# Reshaping a helical minibinder against DNA polymerase III subunit chi

The target is the chi subunit of an alphaproteobacterial DNA polymerase III, the enzyme that replicates the bacterial chromosome. The site spans helical surface and neighboring loops, with aromatic side chains among polar groups.

Target sequence: MVEFNFYDLGSKPLEKFLSQLLEKILVLKKRAVVIVEDQDQLKYLNQQLWTISTNSFIPHGSKVNGDPKNQPIWLTNIFENPNNSSYLISINVLINEGSKNFEKCFFIFSKRNTLMLKRAKLQKEKCLIEKIKHNFYHQNENGKWITAKDI

Starting 71-residue binder: MKEFVKDLIKKSKEILKKGEKGEATEEDLKVLKMLDFAEAIGYSDDPELRKEIKELMKGAMRLMTKLWEEN

Co-folded model of the target and the binder:
Amino acid sequence: MVEFNFYDLGSKPLEKFLSQLLEKILVLKKRAVVIVEDQDQLKYLNQQLWTISTNSFIPHGSKVNGDPKNQPIWLTNIFENPNNSSYLISINVLINEGSKNFEKCFFIFSKRNTLMLKRAKLQKEKCLIEKIKHNFYHQNENGKWITAKDI
Amino acid sequence: MKEFVKDLIKKSKEILKKGEKGEATEEDLKVLKMLDFAEAIGYSDDPELRKEIKELMKGAMRLMTKLWEEN
């Protein structure tokens, strides 16, 4: 039974949030696929994950690296799951089909961006129609992620 | 610049061999992070060095996956 978790970044950098989320997922011994909007974002994030964490190394790959079966983190700009992941991370990309094949889905957006907010609301509406369990999170003033009533 | 890249290539090959034996240290892994910098800056006019850097980066990711699986 899939669970959709919506994360409002606010003004926080995407790269830092993503690296922290992936580190936690790796500690849990889970595999993830990260769906990004286009090839430019894919190249950018693939590069950033090499160096963003000074204390750890996030094993990851994409189509240019190949060998998805041996990649615990797979970055892609199409909907696919070639690394047998149980966690899906959407960087503000609508997931129309196949989300129920995952244990958890993360939808990353920022309320500060009108298009991102619109896409997050559309994804929420799809969760309501399909009766998919979902939660909303944002950061309090201390930087901690807490639940919210809505987007 | 070429000397730095060639030295990094040599060290990275040694580290990957250590990784096959389960002997790579955290300091060794920090050296492998330099491969991304080498790809960005110094070998665009030497396609053989570029090819070697890309292969070493693939090896580094396989080592990191192996370490993650074993931990």

All structures and binding effects here come from computation, not experiment.

Initially, binder helices 2 and 3 cover target W50 and F57. Binder K33 hydrogen-bonds to the backbone of target S53 and S56, while binder W68 lies against target L26, K29 and P72. Each variant is compared with the parent sequence, meaning the best design so far. Replacements are always in the binder.

## 1. L35Y + A38I

Both replacements are in helix 2, where neither L35 nor A38 steadily touches the target. The pair is computed to be unfavorable. No reliable binding pose emerges, so there are no contacts to explain why.

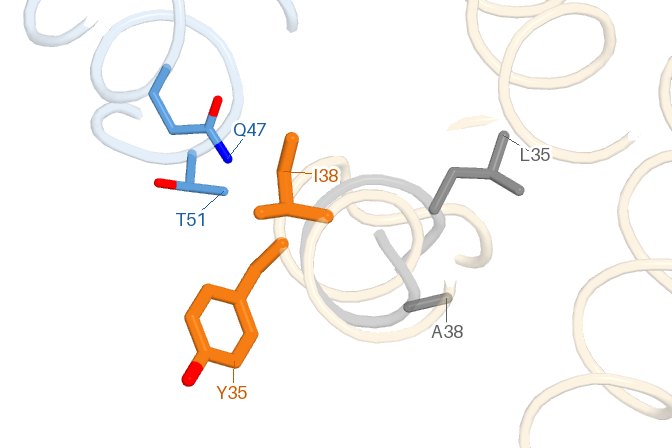
L35Y + A38I laid onto the parent's pose near target Q47 and T51, with old side chains gray, new ones orange and target residues blue. Throughout, dashed lines are the polar contacts of just the one model drawn; only those that persist from model to model count as bonds in the text.

## 2. L35Y + D36S + M57L + M61N

L35 has no steady contact, and D36 rests on target W50 and T51. In helix 3, M57 touches target W50, and M61 touches target W50, F57 and H60.

This combination is computed to be favorable and becomes the parent sequence. N61 packs against target W50 and P59 and hydrogen-bonds to target Q71 and the H60 backbone. L57 keeps the tryptophan contact, S36 only grazes target T51, and Y35 stays uninvolved. Binder E69 gains a salt bridge to target R31. An amide plausibly suits the polar loop better than methionine does, though its contribution is not isolated.

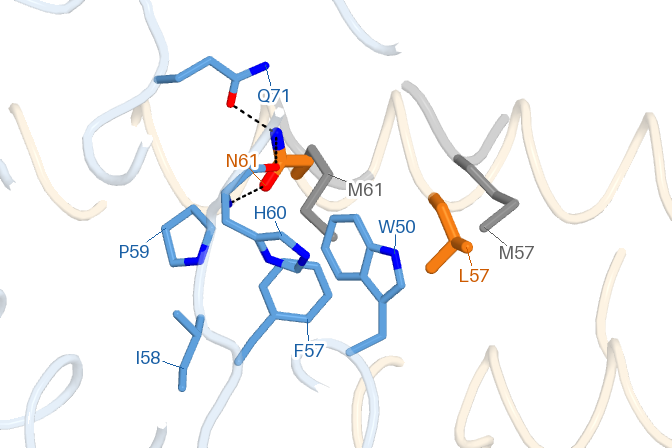
M61N and M57L beside target W50, F57, P59, H60 and Q71.

## 3. A38S + I41L + N61S

A38 and I41 brush target T51 and Q47, respectively, while N61 holds its new hydrogen bonds. The result is computed to be strongly unfavorable, with no dependable pose. Serine may be too short to reach both of asparagine's partners.

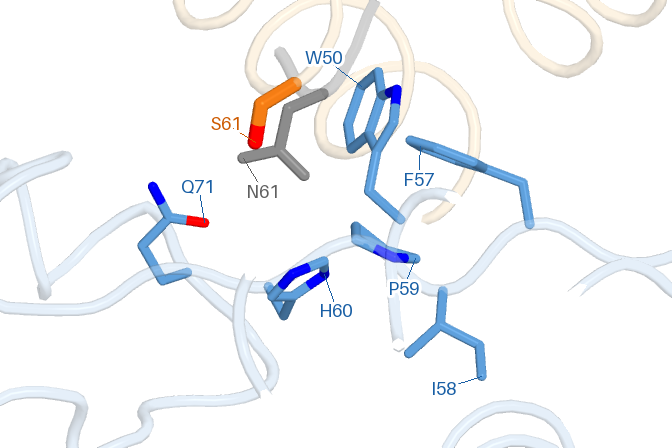
N61S beside target W50, P59, H60 and Q71.

## 4. K58N + L67W

Neither helix 3 residue has a steady partner in the parent. Replacing them is computed to be unfavorable. N58 hydrogen-bonds to target N65 and W67 reaches target F57, but the binder shifts, separating its A60 from target F57 and its N61 from target P59. Those losses may offset the gains.

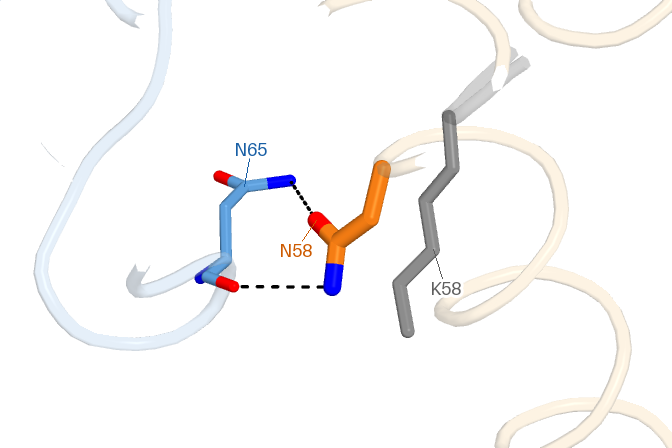
K58N beside target N65.

## 5. F37G + E69K + N71T

F37 packs against target F57, E69 pairs with target R31, and the terminal N71 skims target K29. Together the replacements are computed to be unfavorable. G37 only grazes target W50 and T51, and K69 puts a positive charge near the arginine. Lost aromatic packing and charge repulsion probably outweigh the new hydrogen bonds from K69 to target N70 and from T71 to target K29.

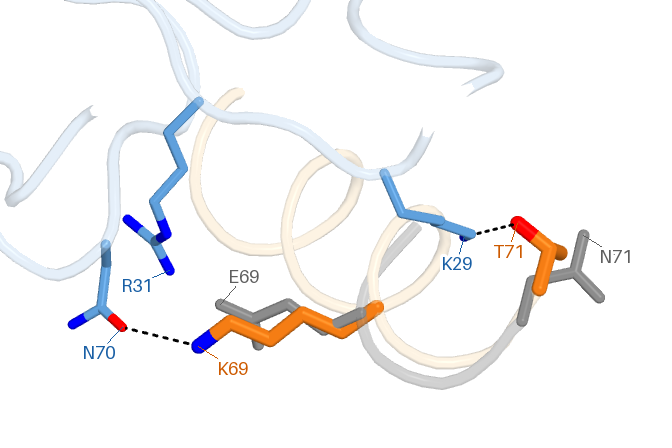
E69K and N71T beside target K29, R31 and N70.

## 6. V31E + T65I + L67W

T65 touches target P72, while V31 and L67 lack steady contacts. This variant is computed to be favorable and is carried forward.

I65 packs against both target Q71 and P72, W67 meets target F57, and E31 has no partner. The pose shifts, bringing binder E26, L29 and K30 onto target F57 as well, while A60 leaves it and N61 loses its packing on target W50 and P59. Enclosing the phenyl ring and giving the proline a nonpolar neighbor likely repay those losses.

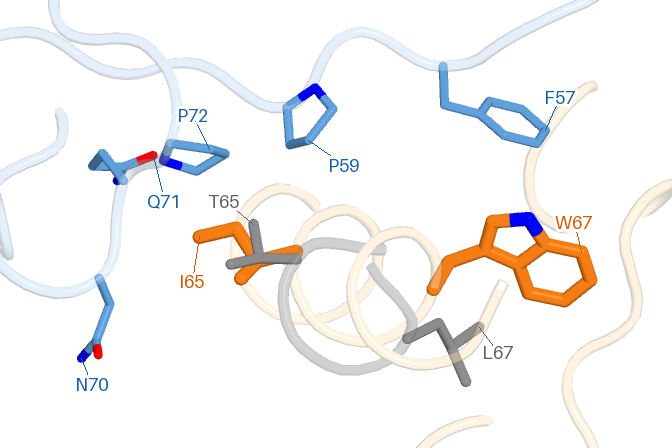
T65I and L67W beside target F57, P59, Q71 and P72.

## 7. I9K + G42E + K58N + I65T

I9 and G42 have no steady contacts, K58 brushes target V64 and N65, and I65 covers target Q71 and P72. The set is computed to be unfavorable. N58 hydrogen-bonds to target N65, but T65 retains only the proline contact, and K9 and E42 find no partners. Reduced packing at position 65 is one possible cause.

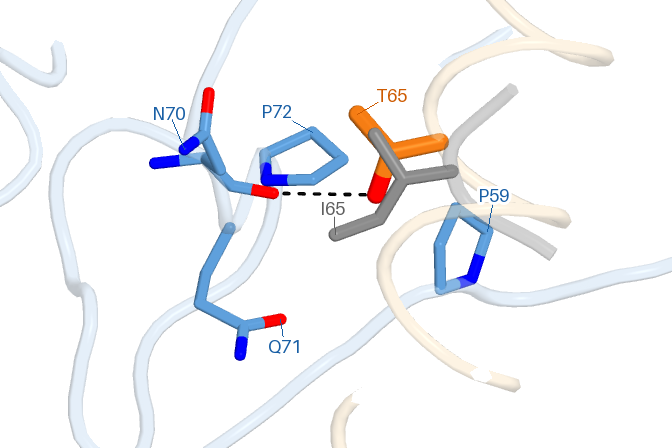
I65T beside target P59, N70, Q71 and P72.

## 8. L32F + S36D + A60Y

L32 hydrogen-bonds through its backbone to target W50, A60 packs against that same tryptophan, and S36 has no steady contact. These replacements are computed to be very unfavorable, and the pose becomes uncertain. Tyrosine may not fit where a methyl group meets the indole ring.

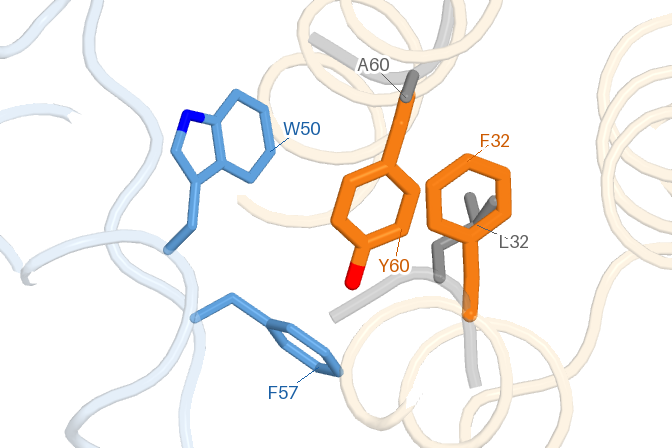
A60Y and L32F beside target W50 and F57.

## 9. A38L + E39L + K58N + A60K

A38 touches target Q47 and A60 touches target W50. K58 grazes target V64 and N65, and E39 has no steady partner. The effect is computed to be strongly unfavorable, leaving no trustworthy pose. Crowding at position 60 is again plausible, although any of the replacements could contribute.

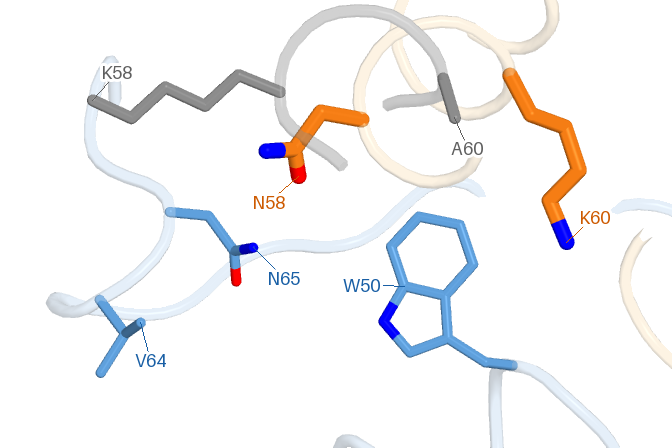
A60K and K58N beside target W50, V64 and N65.

## 10. G42L + K58N

G42, in helix 2, makes no steady contact, and K58 only skims target V64 and N65. The pair is computed to be favorable, giving a new parent sequence.

N58 hydrogen-bonds to target N65. L42 has no target partner, yet helix 2 trades contacts: M34 gains target T51, S36 gains target W50, and F37 moves from target W50 to Q47, while Y35 and A38 lose theirs. Leucine may steady the helix better than glycine. Since K58N also appears in unfavorable variants, its hydrogen bond is evidently no guarantee of improvement.

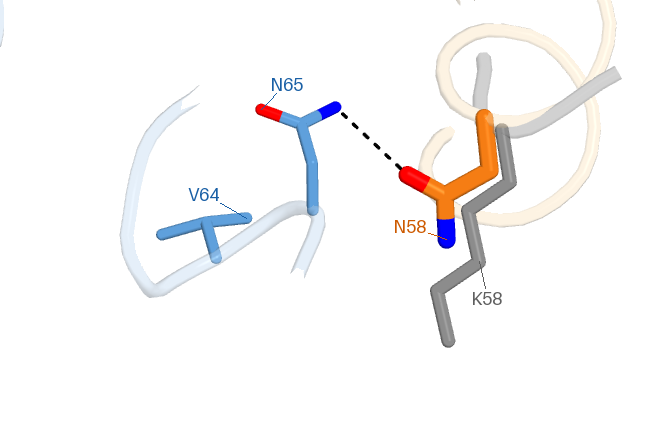
K58N beside target V64 and N65.

## 11. G19A + A38I

Neither G19, in helix 1, nor A38 steadily touches the target now. This variant is computed to be unfavorable. The new side chains also lack partners. Binder I65 gains target P59, but S44 loses its hydrogen bond to target Q47, so the cost may be indirect.

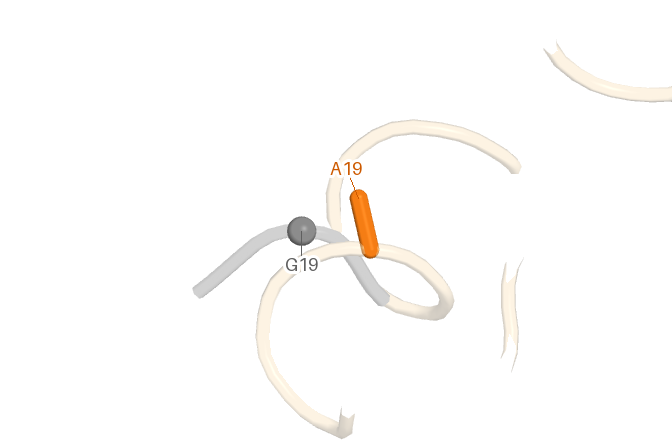
G19A, with no target residue close enough to draw.

## 12. V5I + S36D + I65T + W67M

V5 has no steady contact. S36 packs against target W50, I65 against target Q71 and P72, and W67 against target F57. The combination is computed to be highly unfavorable, and no convincing pose remains. Disturbing several packing sites at once is the likely problem.

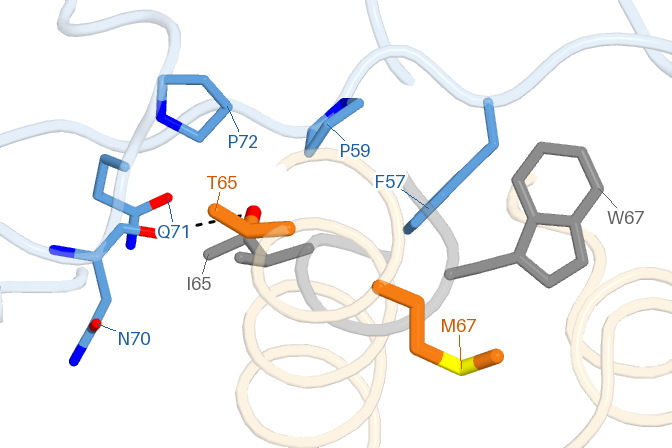
I65T and W67M beside target F57, Q71 and P72.

## 13. D7E + A38I

D7, in helix 1, and A38 both lack steady contacts. The two replacements are computed to be favorable and enter the parent sequence.

Neither new side chain engages the target, though binder I41 now packs against target Q47. Glutamate generally suits helices better than aspartate, which might help. The contacts explain little here, and A38I is unfavorable in its earlier pairings.

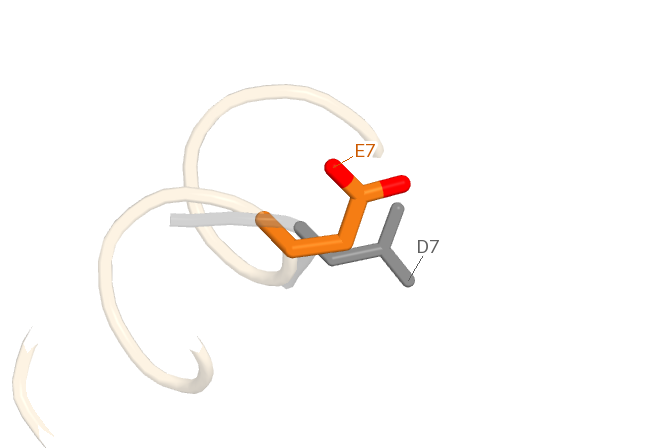
D7E, with no target residue close enough to draw.

## 14. K33L + M34V + I41M + N71Y

K33 lies against target W50 and F57 and hydrogen-bonds to the backbone of target S53 and S56. M34 touches target T51, I41 touches target Q47, and N71 brushes target K29.

The outcome is computed to be strongly unfavorable, without a reliable pose. Leucine has no amino group to offer backbone carbonyls, so losing the lysine's anchoring is a reasonable suspect.

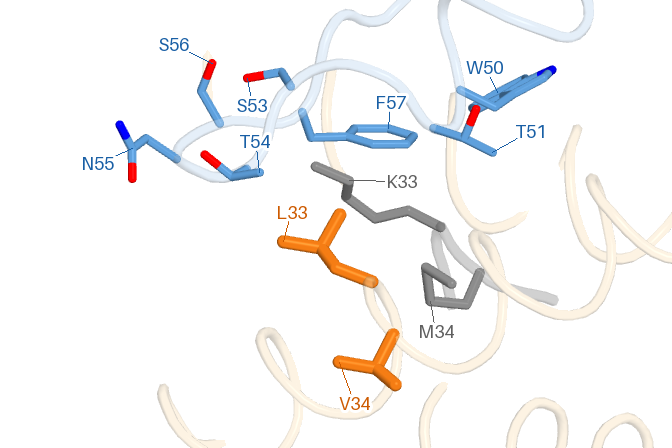
K33L and M34V beside target W50, T51, S53, S56 and F57.

## 15. I9K + L32Q

Neither I9 nor L32 steadily contacts the target in this parent. Making them polar is computed to be very unfavorable, and the binder has no clear placement. Target contacts do not explain this, but these hydrophobic residues may support the binder's own core.

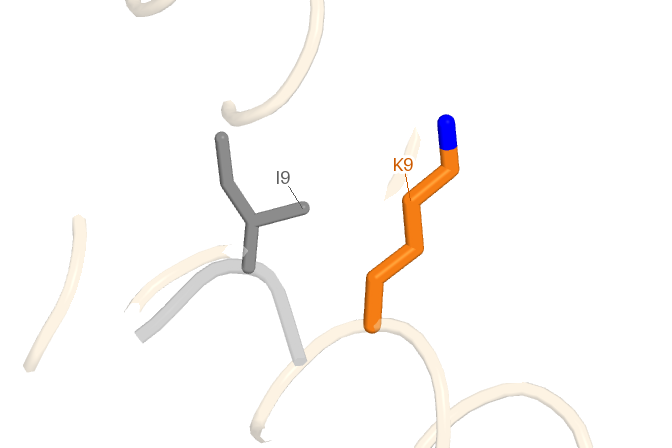
I9K, with no target residue close enough to draw.

## 16. K30Q + K33H + K54W

Binder K30 packs against target F57, K33 anchors the neighboring loop, and K54 grazes target V64. This set is computed to be strongly unfavorable, with the pose unresolved. Histidine, like leucine, probably cannot reproduce lysine's reach and charge at position 33, though neither is tried alone.

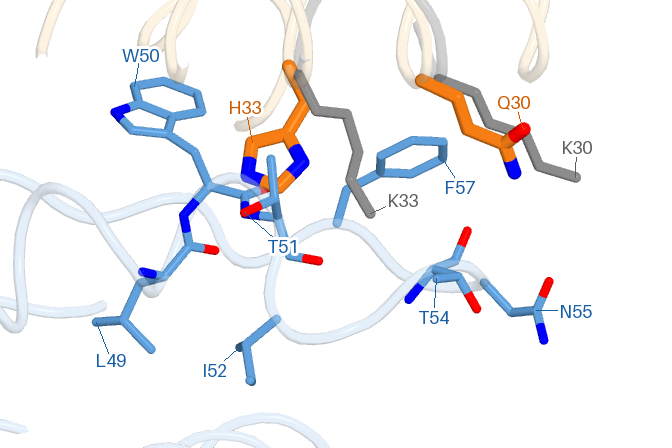
K33H and K30Q laid onto the parent's pose near target W50, T51 and F57.

## 17. E20D + G59A

E20, in helix 1, and G59, in helix 3, have no steady target contacts. Their replacement is computed to be very unfavorable. The new residues have no partners either. Binder I65 gains target P59, but E26, M34 and F37 lose target F57, T51 and Q47, respectively. A change in how the helices sit together might be responsible.

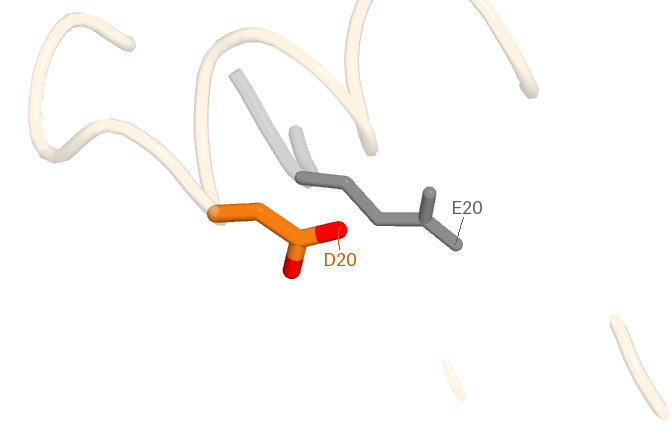
E20D, with no target residue close enough to draw.

## 18. I53L + A60K

I53 has no steady contact, whereas A60 rests against target W50. The pair is computed to be highly unfavorable and yields no credible pose. Every variant that enlarges position 60 fares this way, suggesting little room beside the tryptophan.

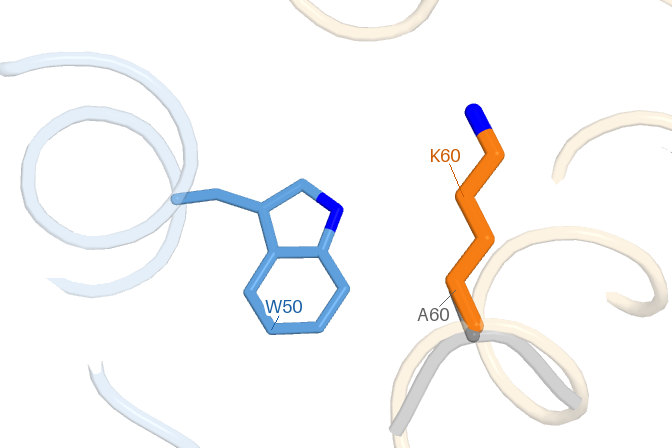
A60K beside target W50.

## 19. S36D + N58M + M64I + W67E

S36 touches target W50, N58 hydrogen-bonds to target N65, M64 spans target W50, F57 and P59, and W67 covers target F57. The variant is computed to be strongly unfavorable, again lacking a dependable pose. Carboxylates beside aromatic rings, a lost amide and a less flexible side chain at position 64 could all contribute.

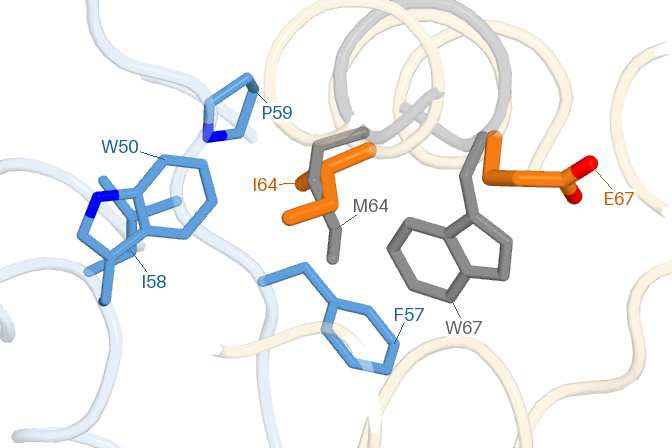
M64I and W67E laid onto the parent's pose near target W50, F57, I58 and P59.

## What the predictions favor

The best design is variant 13, which carries D7E + V31E + L35Y + D36S + A38I + G42L + M57L + K58N + M61N + T65I + L67W. Its predicted binding is far better than the start's, with a confidently modelled interface.

Final sequence: MKEFVKELIKKSKEILKKGEKGEATEEDLKELKMYSFIEAILYSDDPELRKEIKELLNGANRLMIKWWEEN

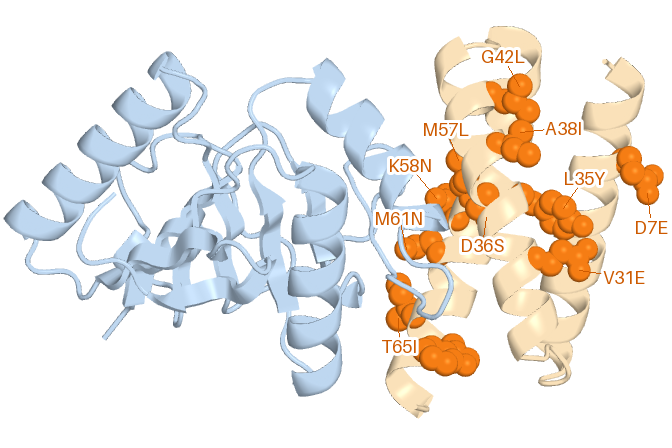
The final complex, with the target pale blue, the binder pale orange and side chains that differ from the start as orange spheres.

The predictions favor enclosing target W50 and F57. Small binder residues at 36 and 60, together with L57, meet the tryptophan. Binder W67, L29, E26 and K30 surround the phenylalanine, and the flexible K33 and M64 touch both rings. Nonpolar I65 and W68 cover target P72, while M34, F37 and I41 line the target helix at T51 and Q47.

The target's polar groups favor partners of suitable reach: lysine at binder position 33 for the S53 and S56 backbone, asparagine at 61 for Q71 and the H60 backbone, asparagine at 58 for N65, and serine at 44 for Q47.

Because replacements come in groups, these preferences are inferences. The predictions argue against enlarging binder A60, replacing K33, shortening N61, returning to aspartate at 36 or threonine at 65, placing positive charge near target R31, and making binder I9 and L32 polar.